Side-chain changes in a nanobody against a DUF4440 protein

The target is a DUF4440 domain-containing protein from the Chryseobacterium group.

Target sequence: MGSIKLLDAYLQDNDEKIVDILQPDVSFGHSNGWIQSFEDFKKDFSSKKVTYREIQQTELSEIKKYKNTVSIRRKIKVSGTYKNQDFEMKLALLEIWIRKNAVWKLWSRQSVEIKP

Starting nanobody, numbered sequentially along the chain: EVQLVESGGGLVQPGRSLTLSCAASGFTVSDFYMGWYRQAPGKQRELVAVISSASIFYADSVKGRFTISRDNAKNSIYLQMNSLRPEDTALYYCAKIEVLPFLDFRDVDNYWGQGTQVTVSS

Co-folded model of the target and the binder:
Amino acid sequence: MGSIKLLDAYLQDNDEKIVDILQPDVSFGHSNGWIQSFEDFKKDFSSKKVTYREIQQTELSEIKKYKNTVSIRRKIKVSGTYKNQDFEMKLALLEIWIRKNAVWKLWSRQSVEIKP
Amino acid sequence: EVQLVESGGGLVQPGRSLTLSCAASGFTVSDFYMGWYRQAPGKQRELVAVISSASIFYADSVKGRFTISRDNAKNSIYLQMNSLRPEDTALYYCAKIEVLPFLDFRDVDNYWGQGTQVTVSS
């Protein structure tokens, strides 16, 4: 639970600490079917091509916990700037977190854009 | 100016192979996500394969049959298509792909070529 707030905060602040809460084999699925690897994410994140103004959780739809695994369904609203143009996106997310040695890390994330 | 020029499409029988090429200008292909999409008649454009400096991704429908590659000296990408099936019939597009970190894919930010037609029929 606290790690979700850290994830969004690290993303919004472009903070390198985001890698500390990701599994080395984490993957990010996109609505077009592309599965983005941890290595591709790190390169993309370090490029700083996006400035995030706000990441707001608008709904926490489901939390399921089984042993050292948590499955979370939530919705976020993101605003920011890309290529000097403002954008806004609403996303529905499925996030899988696992705990090793008392540390929760993101293992998988699937996003789907919610279009107006 | 970003330009992408696809070539290599054609009419082939099922089970045969084709190689598509995409020559890029106005940017260096190794610095970006590059990919192949396809659009069958009456369908939305769909992702086929992505190549980056770190990894390669294939859609499940083509995995094991198609191979994406990059030639940095020619500033080009390729799609080797083996064991072609009628359902692979589509207009194939080369793309310079844009992804916003930790968000979702945004087709509107891609640069596209004009496409090259692949028709698989007996």

Every structure and binding effect described here is a computed prediction, not a measurement.

Problem: The starting nanobody is our template, the best design so far. Its CDR3 residue F102 sits among target L7, L11, I18, F28, F41 and R109. What follows from changing F to M at position 102?

Solution: The variant scores below the template and is set aside. Its pose is too uncertain to show why.

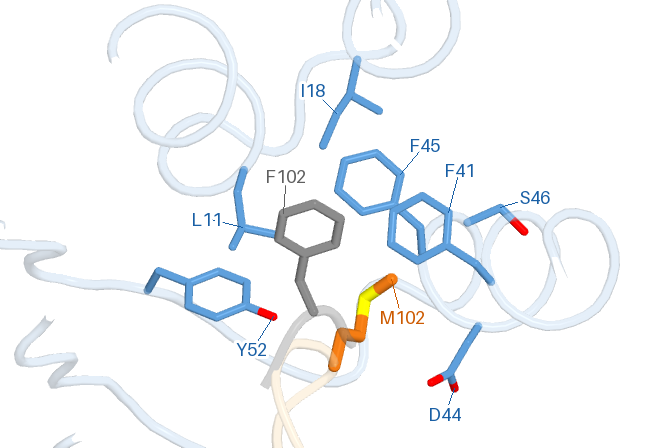
F to M at position 102, overlaid on the earlier pose, with the old side chain gray, the new one orange and target residues including L11, I18 and F41 blue. Only one of the repeated predictions is pictured each time, with dashes for its possible hydrogen bonds; only those that persist from model to model count as bonds in the text.

Problem: Binder L103, in CDR3, touches target Y52, V78, F87 and M89, and its backbone hydrogen-bonds to H30. How does L to Q at position 103 fare?

Solution: Predicted affinity is lower, so leucine stays. No reliable pose emerges, but a polar amide probably suits these largely hydrophobic neighbours poorly.

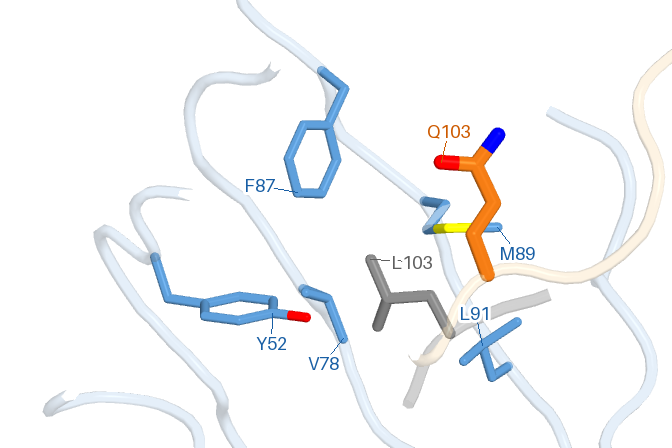
L to Q at position 103, with target Y52, V78, F87 and M89.

Problem: In CDR1, binder Y33 rests against target W34, D40 and D44, hydrogen-bonding to Q36 and the D40 backbone. What does Y to S at position 33 do?

Solution: It comes out far behind in the prediction. The variant cannot be placed confidently, though serine is presumably too short to replace either the ring's packing or the hydroxyl's bonds.

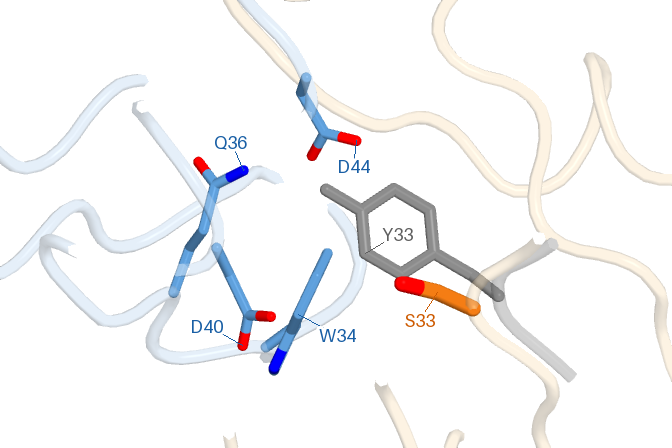
Y to S at position 33, with target W34, Q36, D40 and D44.

Problem: Binder D109, in CDR3, lies against target Y82. What would you expect from D to Y at position 109?

Solution: The variant scores above the template and replaces it. Y109 still meets target Y82, where an aromatic ring plausibly packs better than a carboxylate. Elsewhere, binder P101 gains target F41, binder F102 reaches target L22, and binder R106 hydrogen-bonds to the target's E88 backbone.

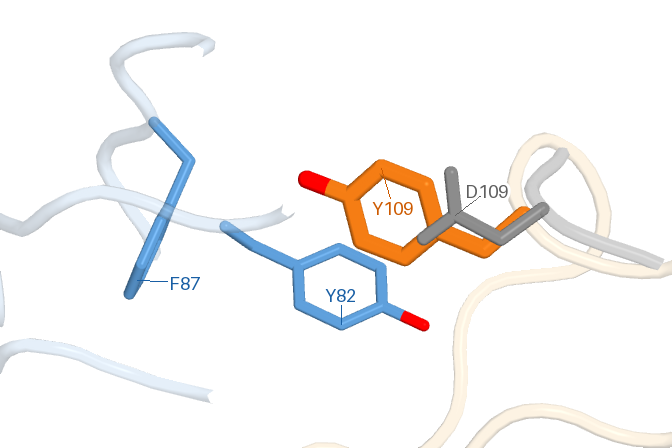
D to Y at position 109, with target Y82 and F87.

Problem: Binder F102 now contacts target L7, L11, I18, L22, F28, F41 and R109, with a backbone hydrogen bond to R109. What happens with F to I at position 102?

Solution: The change is expected to hurt badly. Isoleucine keeps the backbone bond but loses target L7, I18 and L22, while binder D104 loses its bond to target S111. A side chain that branches near the backbone probably cannot reach deep enough into this pocket.

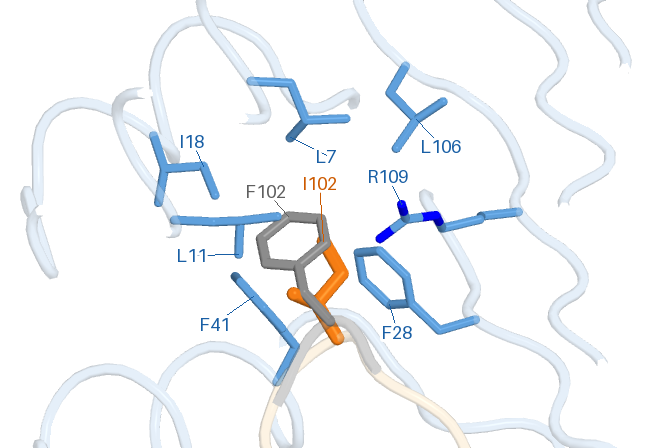
F to I at position 102, with target L7, L11, I18, F28 and F41.

Problem: Binder L103 nestles against target Y52, V78, F87, M89 and L91, its backbone bonded to S111. Does L to I at position 103 matter?

Solution: Yes, it scores below the template. Isoleucine gives up target Y52 and the backbone bond to S111. Both side chains are hydrophobic and equal in size, so shape is the likely difference.

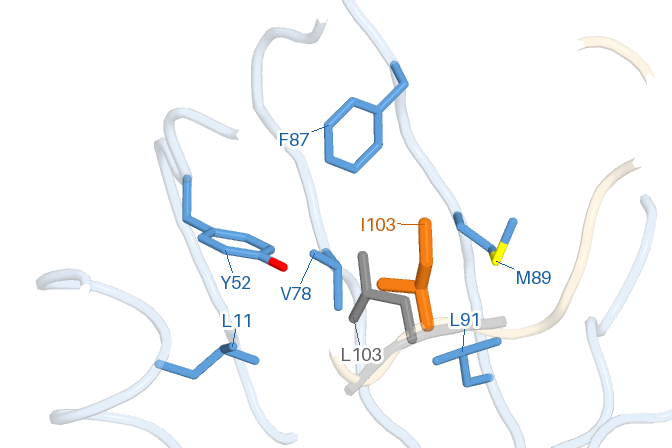
L to I at position 103, with target Y52, V78, F87, M89 and L91.

Problem: Return to binder F102, in the pocket lined by target L7, L11, I18, L22, F28, F41 and R109. What about F to V at position 102?

Solution: Predicted affinity is lower. Valine packs against only target L11 and F41, retaining the backbone bond to R109, and probably leaves the pocket underfilled. The contacts do not explain why it costs less than isoleucine.

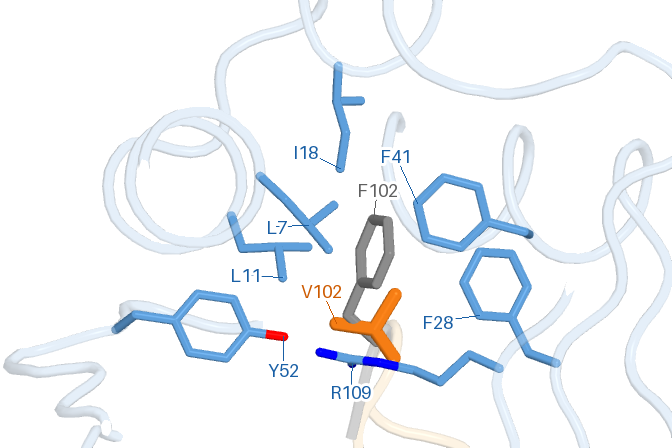
F to V at position 102, with target L11, I18, F28, F41 and R109.

Problem: Binder Y33 combines packing against target W34, D40 and D44 with hydrogen bonds to Q36 and the D40 backbone. Where does Y to L at position 33 land?

Solution: It comes out behind in the prediction. Leucine retains only target W34, which suggests that hydrophobic bulk alone cannot satisfy this partly polar surface.

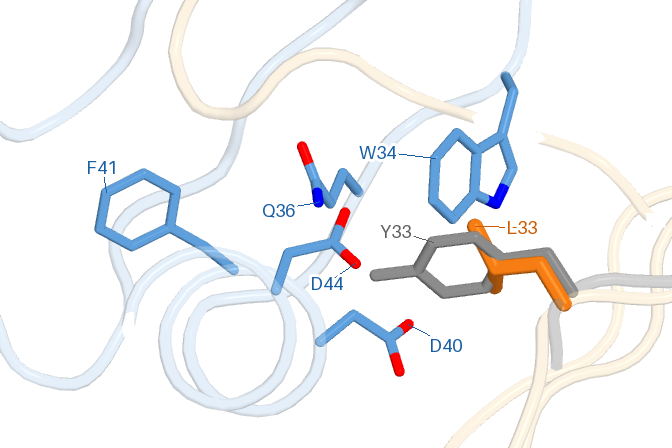
Y to L at position 33, with target W34, Q36, D40 and D44.

Problem: In CDR2, binder F57 covers target G33 and W34. What is the effect of F to T at position 57?

Solution: It is predicted to destabilize the complex. Threonine merely grazes those residues, and binder D104 loses its bond to target S111. A broad ring likely covers this stretch of strand better than a small polar side chain.

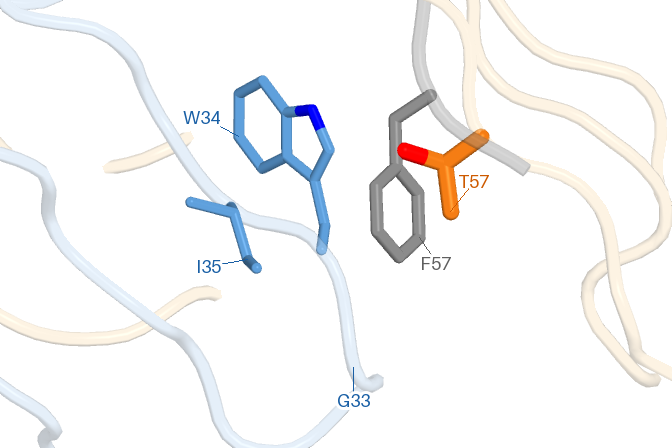
F to T at position 57, with target G33, W34 and I35.

Problem: Binder L100, in CDR3, leans on target V50, Y82 and F87. How does L to I at position 100 compare?

Solution: It scores below the template despite keeping those partners. Binder E98 gains a salt bridge to target K83, but binder V99 loses its backbone bond to target K49, and binder P101 and F102 lose target F41 and L22, respectively. Moving the branch toward the backbone may disturb the surrounding loop.

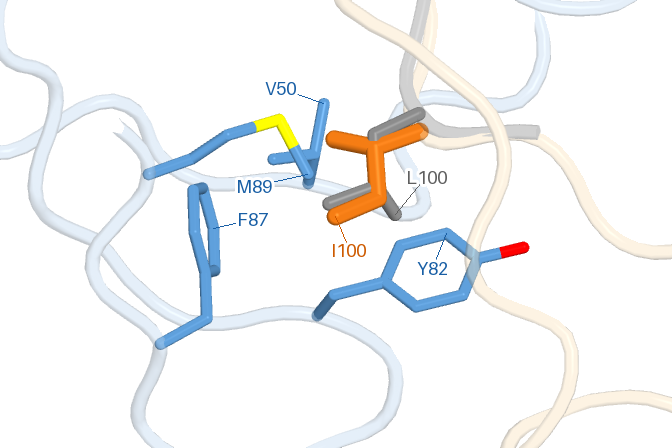
L to I at position 100, with target V50, Y82 and F87.

Problem: Binder F105, in CDR3, touches the target loop residues S31 and N32. What follows from F to L at position 105?

Solution: Predicted affinity is higher, and L105 joins Y109 in the template. Leucine contacts target H30 and W34, and its backbone hydrogen-bonds to H30. The smaller side chain may settle more easily into this spot.

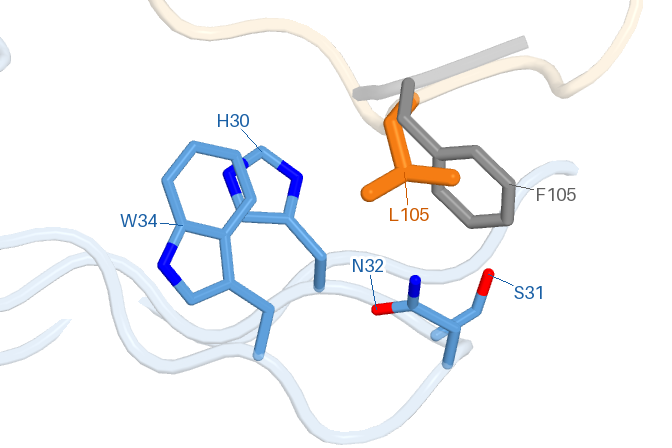
F to L at position 105, with target H30, S31, N32 and W34.

Problem: Binder F102 still meets target L7, L11, I18, L22, F28, F41 and R109. With Y109 and L105 in the template, what does F to M at position 102 do?

Solution: This time it comes out ahead in the prediction and is carried forward. Methionine keeps target L11, I18, F28, F41 and R109, including the backbone bond, but loses L7 and L22. Binder D104 also loses its bond to target S111, so the contacts do not explain the gain. Perhaps a flexible, unbranched chain suits the pocket only when the rest of the loop positions it well.

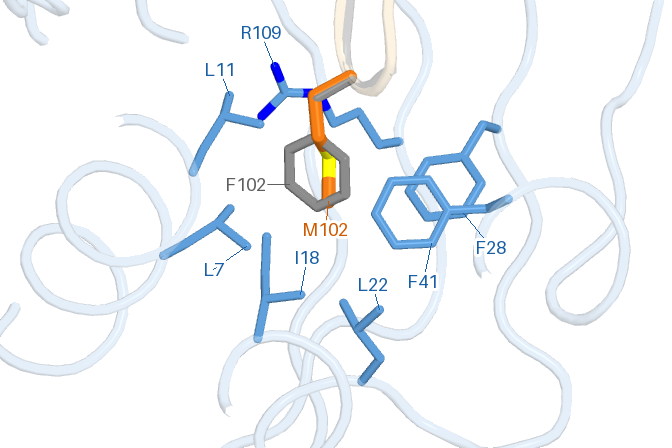
F to M at position 102, with target L11, I18, F28, F41 and R109.

Problem: Binder I97, at the start of CDR3, only brushes target W34. What do you expect from I to F at position 97?

Solution: Predicted affinity is about the same, so the template keeps isoleucine. The ring does pack against target W34, and binder Y33 and Y37 gain hydrogen bonds to target D44 and N32, respectively. However, binder L47 loses target N32 and binder Y111 loses its bond to target K83, so the effects may cancel.

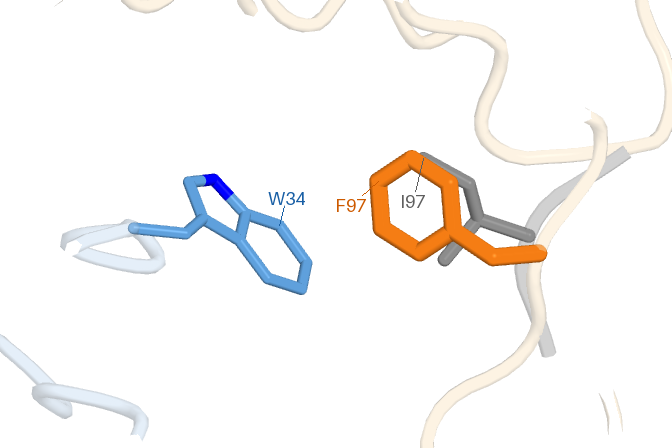
I to F at position 97, with target W34.

Problem: In the current template, binder L105 contacts target H30, N32 and W34, with a backbone bond to H30. How does L to V at position 105 fare?

Solution: It is predicted to stabilize the complex, and the variant becomes the template. Valine keeps the packing partners without the backbone bond. Meanwhile, binder Y33 bonds to target D44, binder P101 meets target K49, and binder D104 regains its bond to target S111. A compact residue here may let its neighbours seat better.

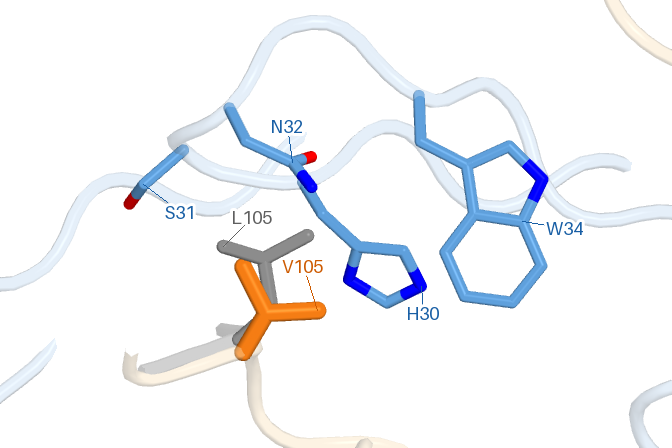
L to V at position 105, with target H30, N32 and W34.

Problem: Binder P101, in CDR3, fits against target F41, D44, F45 and K49, with a backbone bond to Y52. What happens with P to G at position 101?

Solution: The variant scores far below the template. Glycine makes only a backbone bond to target D44, and binder V99 and M102 lose their backbone bonds to target K49 and R109, respectively. Proline probably supplies both a packing surface and the rigidity that shapes this loop.

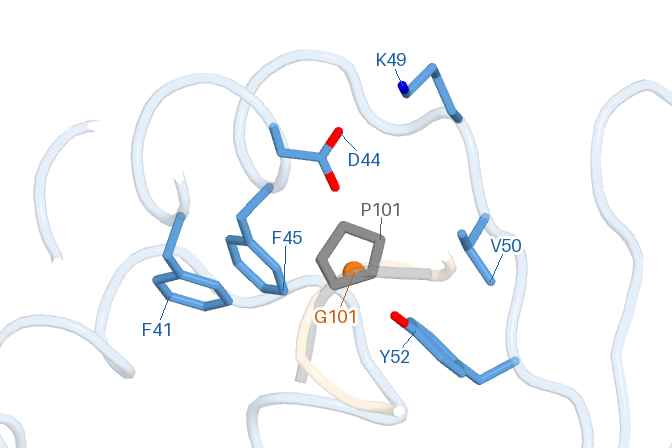
P to G at position 101, with target F41, D44, F45, K49 and Y52.

Problem: Binder L100 still touches target V50, Y82 and F87. With M102 and V105 in the template, where does L to I at position 100 land?

Solution: It comes out far behind in the prediction. The immediate partners again survive, but binder V99 loses its backbone bond to target K49, and binder P101 shifts from target K49 to V50. As before, the likely cost lies in the neighbouring loop residues.

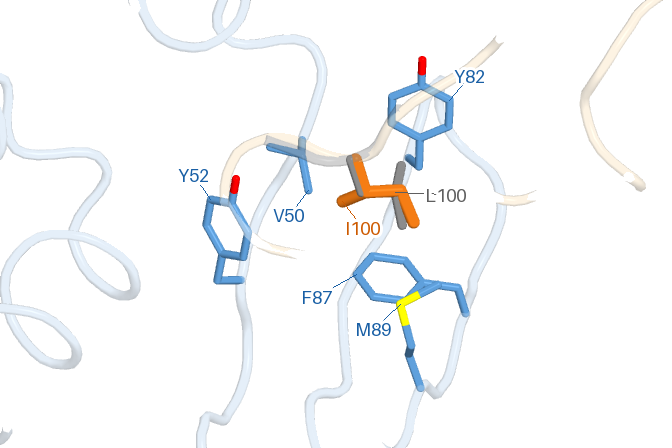
L to I at position 100, with target V50, Y52, Y82 and F87.

Problem: Take the same binder leucine, against target V50, Y82 and F87. What about L to D at position 100?

Solution: Predicted affinity is much lower. Aspartate finds no lasting contact with the target, binder V99 loses its bond to target K49, and even binder Y33 loses its bonds to target Q36 and D40. A charge is probably unwelcome on this hydrophobic patch, unsettling the wider interface.

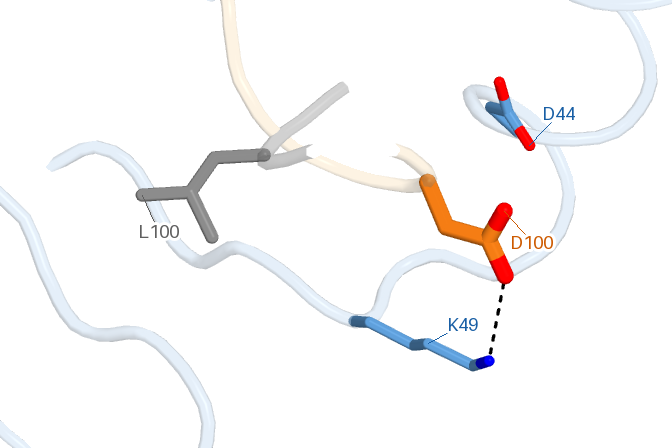
L to D at position 100, with the old binder overlaid on the new pose beside target D44 and K49.

Problem: Binder A54, in CDR2, scarcely reaches target E39 and D40. What does A to H at position 54 bring?

Solution: It scores about level with the template, and alanine stays. Histidine lies against target E39 and K43, but contact with these flexible, charged side chains may be worth little more than the water it displaces.

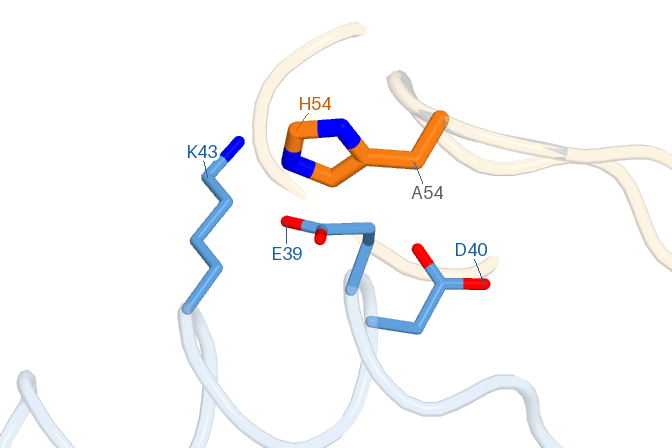
A to H at position 54, with target E39, D40 and K43.

Problem: Binder Y33 touches target W34, D40 and D44, and now hydrogen-bonds to D44 as well as Q36 and the D40 backbone. How does Y to L at position 33 fare here?

Solution: It is expected to hurt greatly. Leucine again holds only target W34, and a new backbone bond from binder D31 to target K43 does not compensate. Tyrosine's added bond to target D44 may be why the penalty is larger on this template.

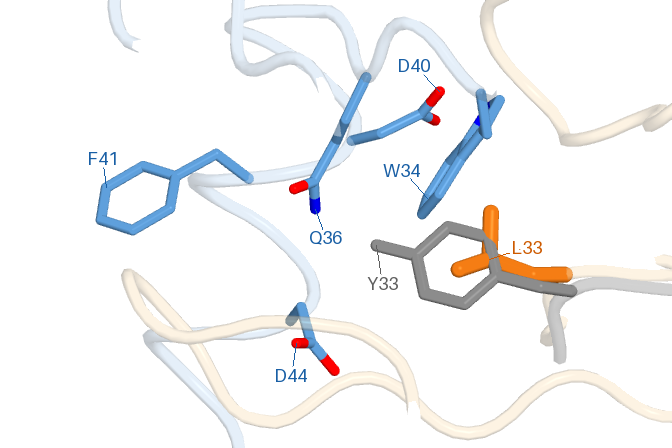
Y to L at position 33, with target W34, Q36, D40 and D44.

The best design overall carries D to Y at position 109, F to M at position 102 and F to V at position 105, the last by way of leucine. Its predicted affinity is far higher than that of the starting nanobody, and its interface is modelled with confidence.

Final sequence: EVQLVESGGGLVQPGRSLTLSCAASGFTVSDFYMGWYRQAPGKQRELVAVISSASIFYADSVKGRFTISRDNAKNSIYLQMNSLRPEDTALYYCAKIEVLPMLDVRDVYNYWGQGTQVTVSS

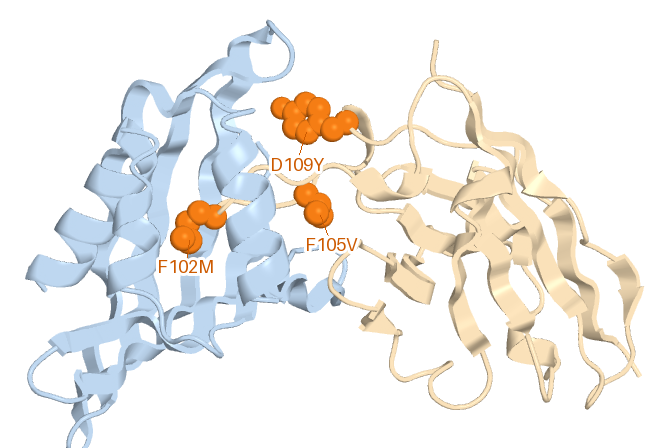
The whole final complex, with the target pale blue, the binder pale orange and the side chains that differ from the start as orange spheres.

What, then, does this target want from a binder? The predictions favor a CDR3 with a precisely shaped hydrophobic core. That means leucine at 100 against target V50, Y82 and F87, proline at 101 against target F41 and F45, and leucine at 103 against target Y52, V78, F87, M89 and L91. Position 102 calls for a long hydrophobic side chain reaching target L11, I18, F28 and F41, with phenylalanine preferred in the starting design and methionine once binder Y109 and L105 are present. Alongside, binder D104 hydrogen-bonds to target S31 and S111, although no variant tests it.

Around that core, the predictions favor compact valine at 105, tyrosine at 109 against target Y82, phenylalanine at 57 over target G33 and W34, and tyrosine at 33, which combines packing against target W34 with bonds to Q36, D40 and D44.

They disfavor isoleucine at 100, 102 or 103, valine at 102, aspartate at 100, glutamine at 103, glycine at 101, and loss of the rings at 33 or 57. Extra bulk at 54 or 97 adds contact without a predicted benefit.